# Substitutions in an antibody Fv modelled against a DUF771 protein

The starting design is an antibody Fv whose heavy chain covers a lysine-bearing loop of the target, a DUF771 domain-containing protein from Bacillales, while its light chain faces a neighbouring basic patch. All structures and binding changes come from computational prediction, and none is measured.

Target: MQLFQITVPVQVPDNLVIIEVHEYEMLKKEQDKGYWWTLEDVLNRVKVSRKTFTEKVLYNHKFRNDLEKFVCYPKNRGGKYYFLASKTKEFLENNFHQIMKEM

Starting design: VH: EVQLVQSGAEVKKPGESLKISCKGSGYDFTRFYIGWVRQMPGKGLEWMGIIDPEDSTIRYSPSFQGQVTISADKSISTAYLQWSSLKASDTAMYYCARVTDSSLSMDFWGQGTLVTVSS VL: DIQMTQSPSSLSASVGDRVTITCRASQSVDEELNWYQQKPGKAPKLLIYAADDLDSGVPSRFSGSGSGTDFTLTISSLQPEDFATYYCQQTEDYPFTFGQGTKVEVK

Here is the predicted structure of the unmutated complex.
Amino acid sequence: MQLFQITVPVQVPDNLVIIEVHEYEMLKKEQDKGYWWTLEDVLNRVKVSRKTFTEKVLYNHKFRNDLEKFVCYPKNRGGKYYFLASKTKEFLENNFHQIMKEM
Amino acid sequence: EVQLVQSGAEVKKPGESLKISCKGSGYDFTRFYIGWVRQMPGKGLEWMGIIDPEDSTIRYSPSFQGQVTISADKSISTAYLQWSSLKASDTAMYYCARVTDSSLSMDFWGQGTLVTVSS
Amino acid sequence: DIQMTQSPSSLSASVGDRVTITCRASQSVDEELNWYQQKPGKAPKLLIYAADDLDSGVPSRFSGSGSGTDFTLTISSLQPEDFATYYCQQTEDYPFTFGQGTKVEVK
Repeated sequence: MQLFQITVPVQVPDNLVIIEVHEYEMLKKEQDKGYWWTLEDVLNRVKVSRKTFTEKVLYNHKFRNDLEKFVCYPKNRGGKYYFLASKTKEFLENNFHQIMKEM
Repeated sequence: EVQLVQSGAEVKKPGESLKISCKGSGYDFTRFYIGWVRQMPGKGLEWMGIIDPEDSTIRYSPSFQGQVTISADKSISTAYLQWSSLKASDTAMYYCARVTDSSLSMDFWGQGTLVTVSS
Repeated sequence: DIQMTQSPSSLSASVGDRVTITCRASQSVDEELNWYQQKPGKAPKLLIYAADDLDSGVPSRFSGSGSGTDFTLTISSLQPEDFATYYCQQTEDYPFTFGQGTKVEVK
């Protein structure tokens, strides 16, 4: 039996994109994390020690009123922090000079 | 009052399985991490791993990766340490501890579970 | 893995002595260092976190200092209840390794 091979162009619908599997898995992982970052996530992005960030940023009275709008502070000392990712990015970017000055 | 209560001492033979428990009370169990520490007789402390009970994310020390399983059941505020096949070298005291997010310090410890593995 | 080396491995001291224990990291751990006390037959107890912060209820005769690779635990005036083994632990990078311990014994 002879087989013919044909090439047929397939248009990607306007509401769809083609991405690599590893990119899909990375996006899926970020989505599963939701809108909230952990303290470890924040520290990995800003490259400062846990003590420095806690003392100079999280418990600095200059930032506290702003941070409370999008950071969930623990009720018990030493409990977990949760950070709203988009607002935390914005805060770090907008306050870079002030944060570095406190260090 | 914050407490971590571990299951009782175990005497086992090589090749047997074992699951020991660590029950937290007096605090919101999912708002802190749980760490496990081994202390062999007459020896120092060895960090085994850490679990986030909220989502069961785990980090193992390379020395214990594949040797034990750490797990948690947040519905009953309990963490577990498990062996599928015990060895005589697993004879040790095992501690669980609550781990803070701000300093990753072990601020409250269980009383320990003595595991003895002998033929 | 970051190795933590304590010095000395043991020491003998009398009540009232100033005791100093050092902890050296194989690479910088910034200020991410904890100190624990363990008495025979008991679970460890947190003394100091973040290099120099005392845990709640820890007597002020205990103090911590250092950053980077070199850390010190000091007991300004040793009390009878302070005879124990002391451990440092780094929490900069996984695995969160302990030092080998320093046993403080009665002279």

Numbering is sequential along each chain. Binder residues carry H: or L: for heavy or light chain, and target residues have no prefix.

H:Y33, H:D52 and H:E54 surround K80, while H:D101 links the same loop to helical R50. Light-chain carboxylates meet S49, R50, K51 and R77. Each round modifies the parent sequence, meaning the best design so far, and is judged against it.

## The heavy-chain loops

Round 1. In the H:R31E+H:F32D variant, predicted recognition of the target is far poorer. In the parent, H:R31 rests against Y82 and bonds backbone to backbone with K80, while H:F32 covers G78 and G79. The variant cannot be placed reliably. Glycines offer a carboxylate no charged partner, so burying aspartate there may be costly.

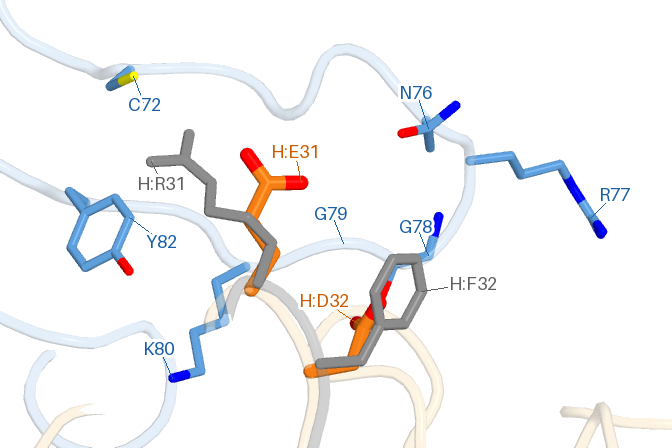
H:R31E+H:F32D laid onto the parent's pose near G78, G79, K80 and Y82, with old side chains gray, new ones orange and target residues blue. The close-ups each come from a single predicted structure, whose polar contacts are dashed; the discussion ignores those that don't recur across predictions.

Round 2. Where H:T57S+H:S102T is made, predicted affinity is preserved. Neither residue at H:57 engages the target steadily. The added methyl at H:102 turns a glancing contact into packing against T54 and Y81, but H:E54 loses K80 and Y82, possibly offsetting the gain. The parent is kept.

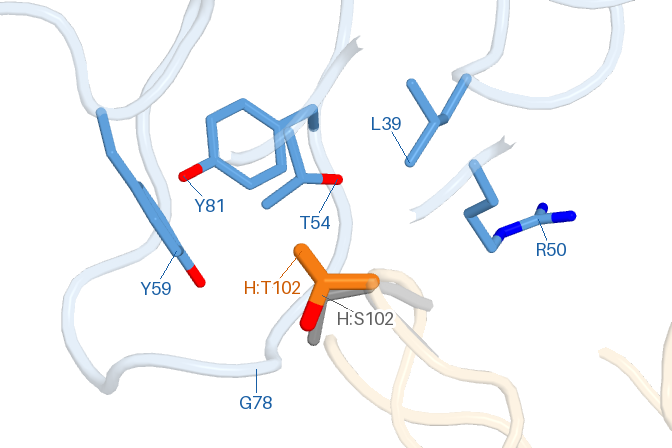
H:S102T beside R50, T54 and Y81.

## The light chain and the basic patch

Round 3. L:E32Q+L:Y94E is likely a setback. Glutamine still lies against R50 but loses the glutamate's hydrogen bonding to the R50 and K51 backbone, for which a charged acceptor is plausibly better suited. L:E94 gives up the tyrosine's faint contact with E40, itself acidic.

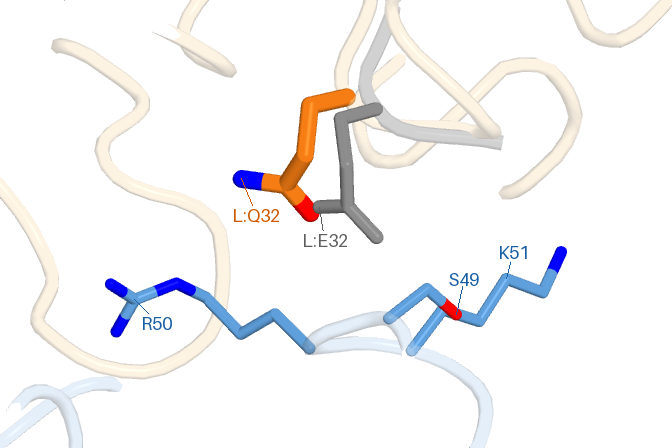
L:E32Q beside S49, R50 and K51.

Round 4. With L:E32K+L:Y49F, predicted affinity falls steeply. No dependable pose emerges. Lysine would bring positive charge up to R50 and K51, and phenylalanine lacks the hydroxyl with which framework residue L:Y49 can bond to R77. Either could contribute.

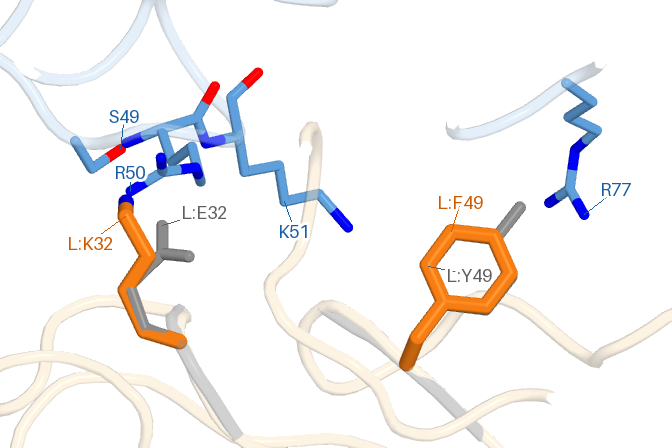
L:E32K+L:Y49F laid onto the parent's pose near R50, K51 and R77.

## Around K80, R50 and K51

Round 5. Benchmarked against the parent sequence, H:E54Y+H:S102Q ranks lower for predicted binding. Tyrosine only grazes K80, forfeiting the glutamate's salt bridge there and its hydrogen bond to Y82. The longer glutamine at H:102 finds no firm contact in return.

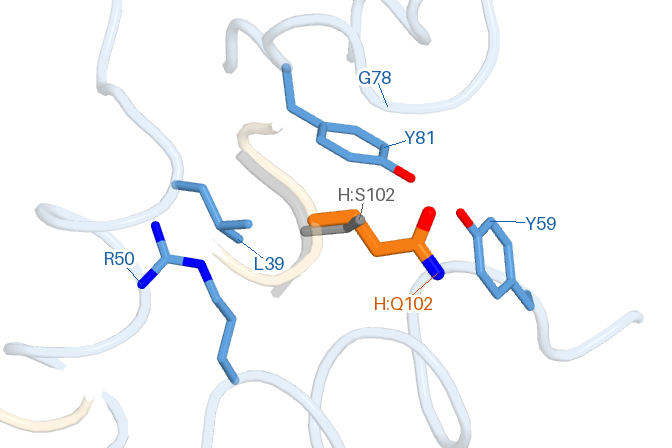
H:S102Q near R50, Y59 and G78.

Round 6. There is reason to expect that H:D101E+H:L104V makes binding weaker. The longer acid keeps its bonds to G78 and Y81 and reaches the L39 backbone, but loses the salt bridge to R50, which pairs with L:E32 instead. Valine still packs against R50. Aspartate's shorter reach may fit this site better.

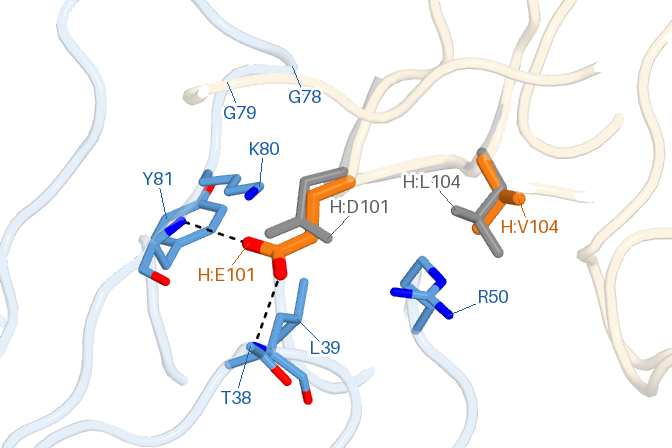
H:D101E+H:L104V among L39, R50, G78 and Y81.

Round 7. In the L:Y49D+L:A50D variant, predicted recognition is intact. L:D49 largely lets go of R77, and L:D50 retains alanine's contacts with K51, while L:D53 loses its salt bridge to that lysine. The extra acids bring no evident gain, and the parent stands. Since the tyrosine seems dispensable, L:E32K becomes the likelier culprit in round 4.

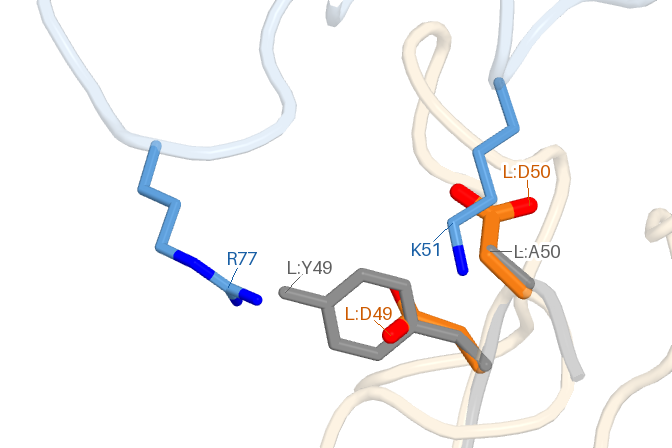
L:Y49D+L:A50D beside K51 and R77.

Round 8. Where H:E54H+H:T100Y is made, predicted affinity slips. Histidine, probably neutral, only brushes K80 and Y82 where glutamate bonded to both. The large ring at H:100 packs against G78 as threonine did, finding no new partner.

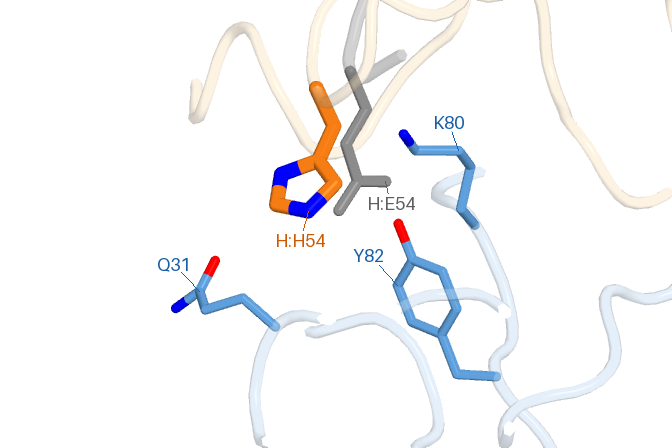
H:E54H near Q31, K80 and Y82.

Round 9. H:R31Y+L:D30N is likely a wash. H:Y31 loses the packing against Y82 but retains the backbone bond to K80, which needs no particular side chain. L:N30 lies against S49 as aspartate did, suggesting that charge is unnecessary there. Neither substitution is carried forward.

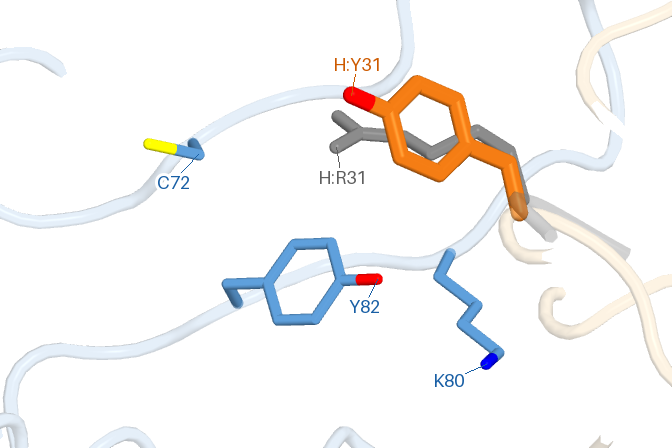
H:R31Y near C72, K80 and Y82.

Round 10. With H:E54N+H:S102G, predicted affinity falls. The shorter, neutral asparagine scarcely reaches K80, and glycine leaves H:102 loosely engaged. Every replacement of H:E54 so far accompanies a decline, which suggests that the acid matters. None is tested alone, however, and round 2 tolerates losing its contacts.

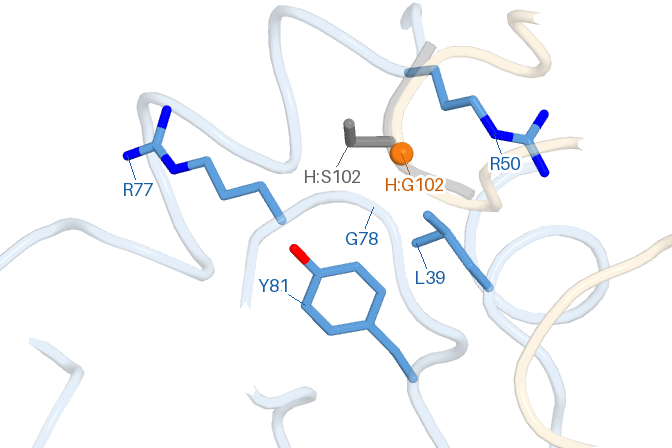
H:S102G near R50, G78 and Y81.

## The glycine-rich loop and the S49 edge

Round 11. Against the parent sequence, H:T100S+L:D30S ranks higher for predicted binding. H:S100 keeps the packing against G78 without threonine's methyl, and L:S30 eases away from S49. No new contact accounts for the gain. Both serines enter the parent sequence.

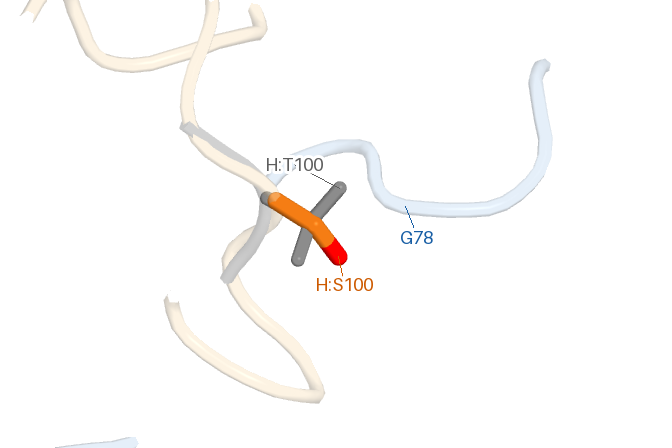
H:T100S beside G78.

Round 12. There is reason to expect that H:T30W+H:S100G makes binding weaker. Tryptophan merely retains the backbone bond to K80, and neighbouring H:R31 loses a hydrogen bond that it makes to Y82 in the current parent. Glycine gives up most of the contact with G78 and may loosen CDR-H3.

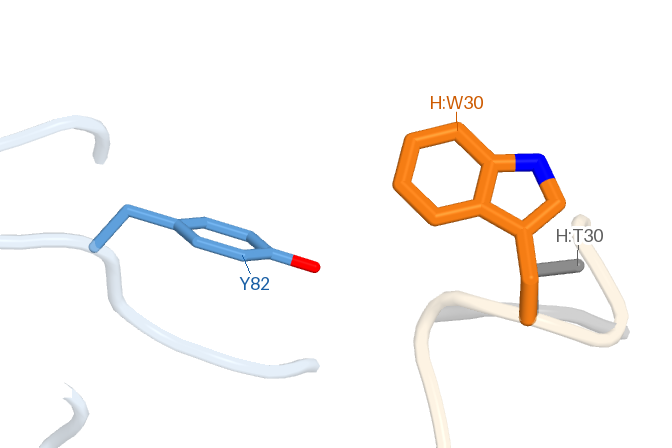
H:T30W near Y82.

Round 13. In the H:R31I+H:L104I variant, predicted recognition is poorer. H:I31 keeps the backbone bond to K80 and packs against N76, but its side chain cannot hydrogen-bond to Y82. H:E54 also loses its bonds to K80 and Y82. H:I104 contacts R50 as leucine did, so the visible damage centres on K80 and Y82.

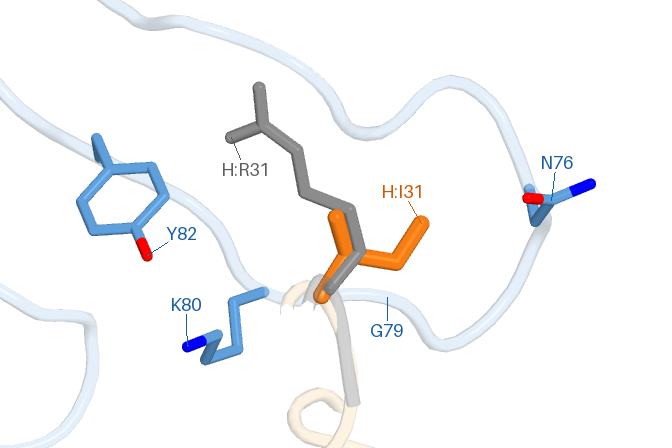
H:R31I among N76, G79, K80 and Y82.

Round 14. Where H:S102D+L:D55E is made, predicted affinity climbs. H:D102 replaces a loosely engaged serine and forms a salt bridge with R77. L:D55 no longer holds R77 steadily in the parent, and the longer glutamate restores that pairing. Charge complementarity plausibly explains the gain, though the credit cannot be divided. Both are carried forward.

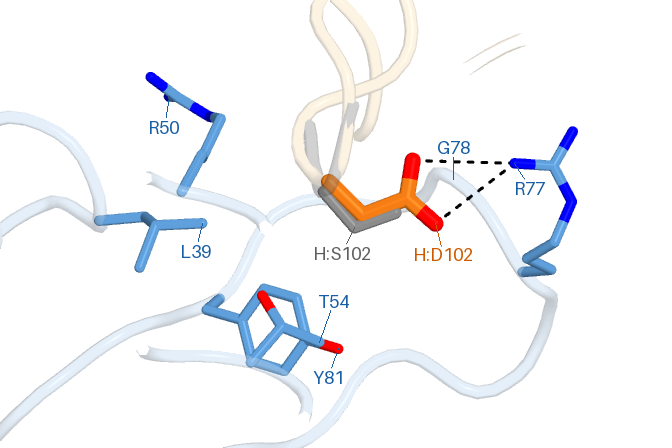
H:S102D near R50, R77 and Y81.

Round 15. H:R31V+L:S30A is likely a setback. Valine packs against G79 and keeps the K80 backbone bond but loses Y82, while L:A30 skims S49 much as serine did. Tyrosine is tolerated at H:31 without contacting Y82, so the short, branched shape shared by valine and isoleucine may be the difficulty.

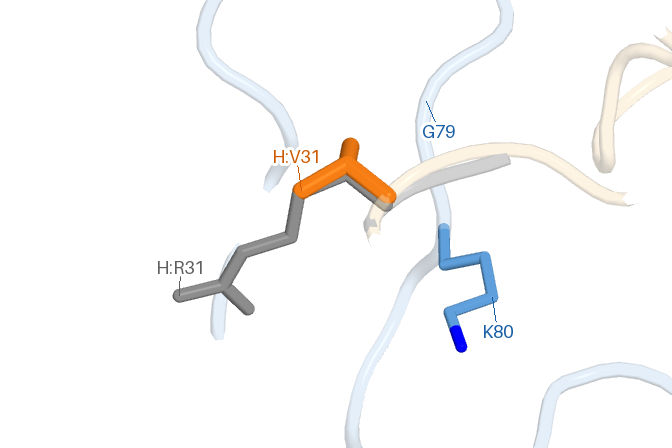
H:R31V near G79 and K80, with the parent laid onto the variant's pose.

Round 16. With H:F32H+H:D107Y, predicted affinity rises. Histidine keeps a ring against G79 and meets polar N76 in place of G78. H:Y107, replacing an aspartate that only grazed R77, covers G78 as H:S100 withdraws. H:D102 trades its R77 salt bridge for a hydrogen bond to Y81. Flat rings may suit this exposed backbone, and both substitutions are retained.

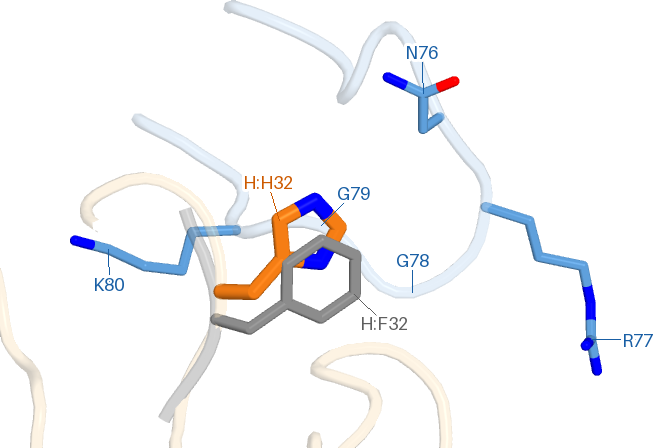
H:F32H beside N76, G78 and G79.

## The final interface

The best design overall carries H:F32H+H:T100S+H:S102D+H:D107Y+L:D30S+L:D55E and is predicted to bind far better than the starting design. In its confidently modelled interface, H:R59 also forms a salt bridge with E40, to which L:Y94 makes a hydrogen bond.

Final design: VH: EVQLVQSGAEVKKPGESLKISCKGSGYDFTRHYIGWVRQMPGKGLEWMGIIDPEDSTIRYSPSFQGQVTISADKSISTAYLQWSSLKASDTAMYYCARVSDDSLSMYFWGQGTLVTVSS VL: DIQMTQSPSSLSASVGDRVTITCRASQSVSEELNWYQQKPGKAPKLLIYAADDLESGVPSRFSGSGSGTDFTLTISSLQPEDFATYYCQQTEDYPFTFGQGTKVEVK

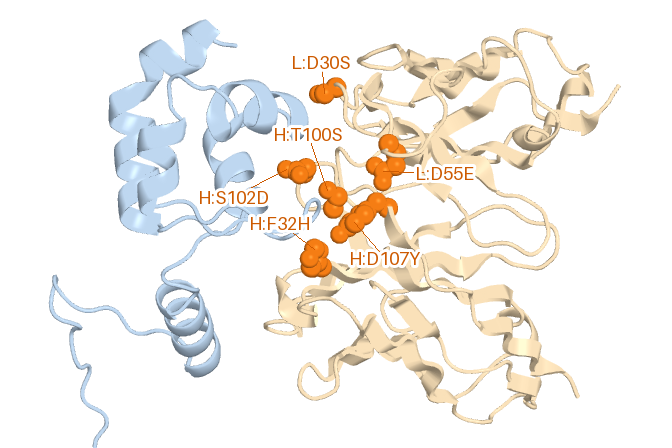
The whole final complex, with the target pale blue, the binder pale orange and side chains that differ from the start as orange spheres.

## What the target asks of a binder

Because substitutions come in pairs, preferences at single positions remain inferences. The predictions favor well-placed acids against the target's basic residues: H:D52 and H:E54 at K80, H:D101 and L:E32 at R50, L:D52 and L:D53 at K51, and L:E55 at R77. Reach appears to matter, with aspartate preferred at H:101 and glutamate at L:55. They also favor rings at H:32 and H:107 over the glycines, aspartate at H:102 beside Y81, serine at H:100 and L:30, and retention of H:R31 and H:L104.

The predictions argue against neutralizing H:54 or L:32, placing glycine or a bulky ring at H:100, and putting short, branched hydrophobic residues at H:31. The steepest predicted losses accompany lysine at L:32 and acids at H:31 and H:32. Negative charge seems useful only where a partner is positioned to receive it.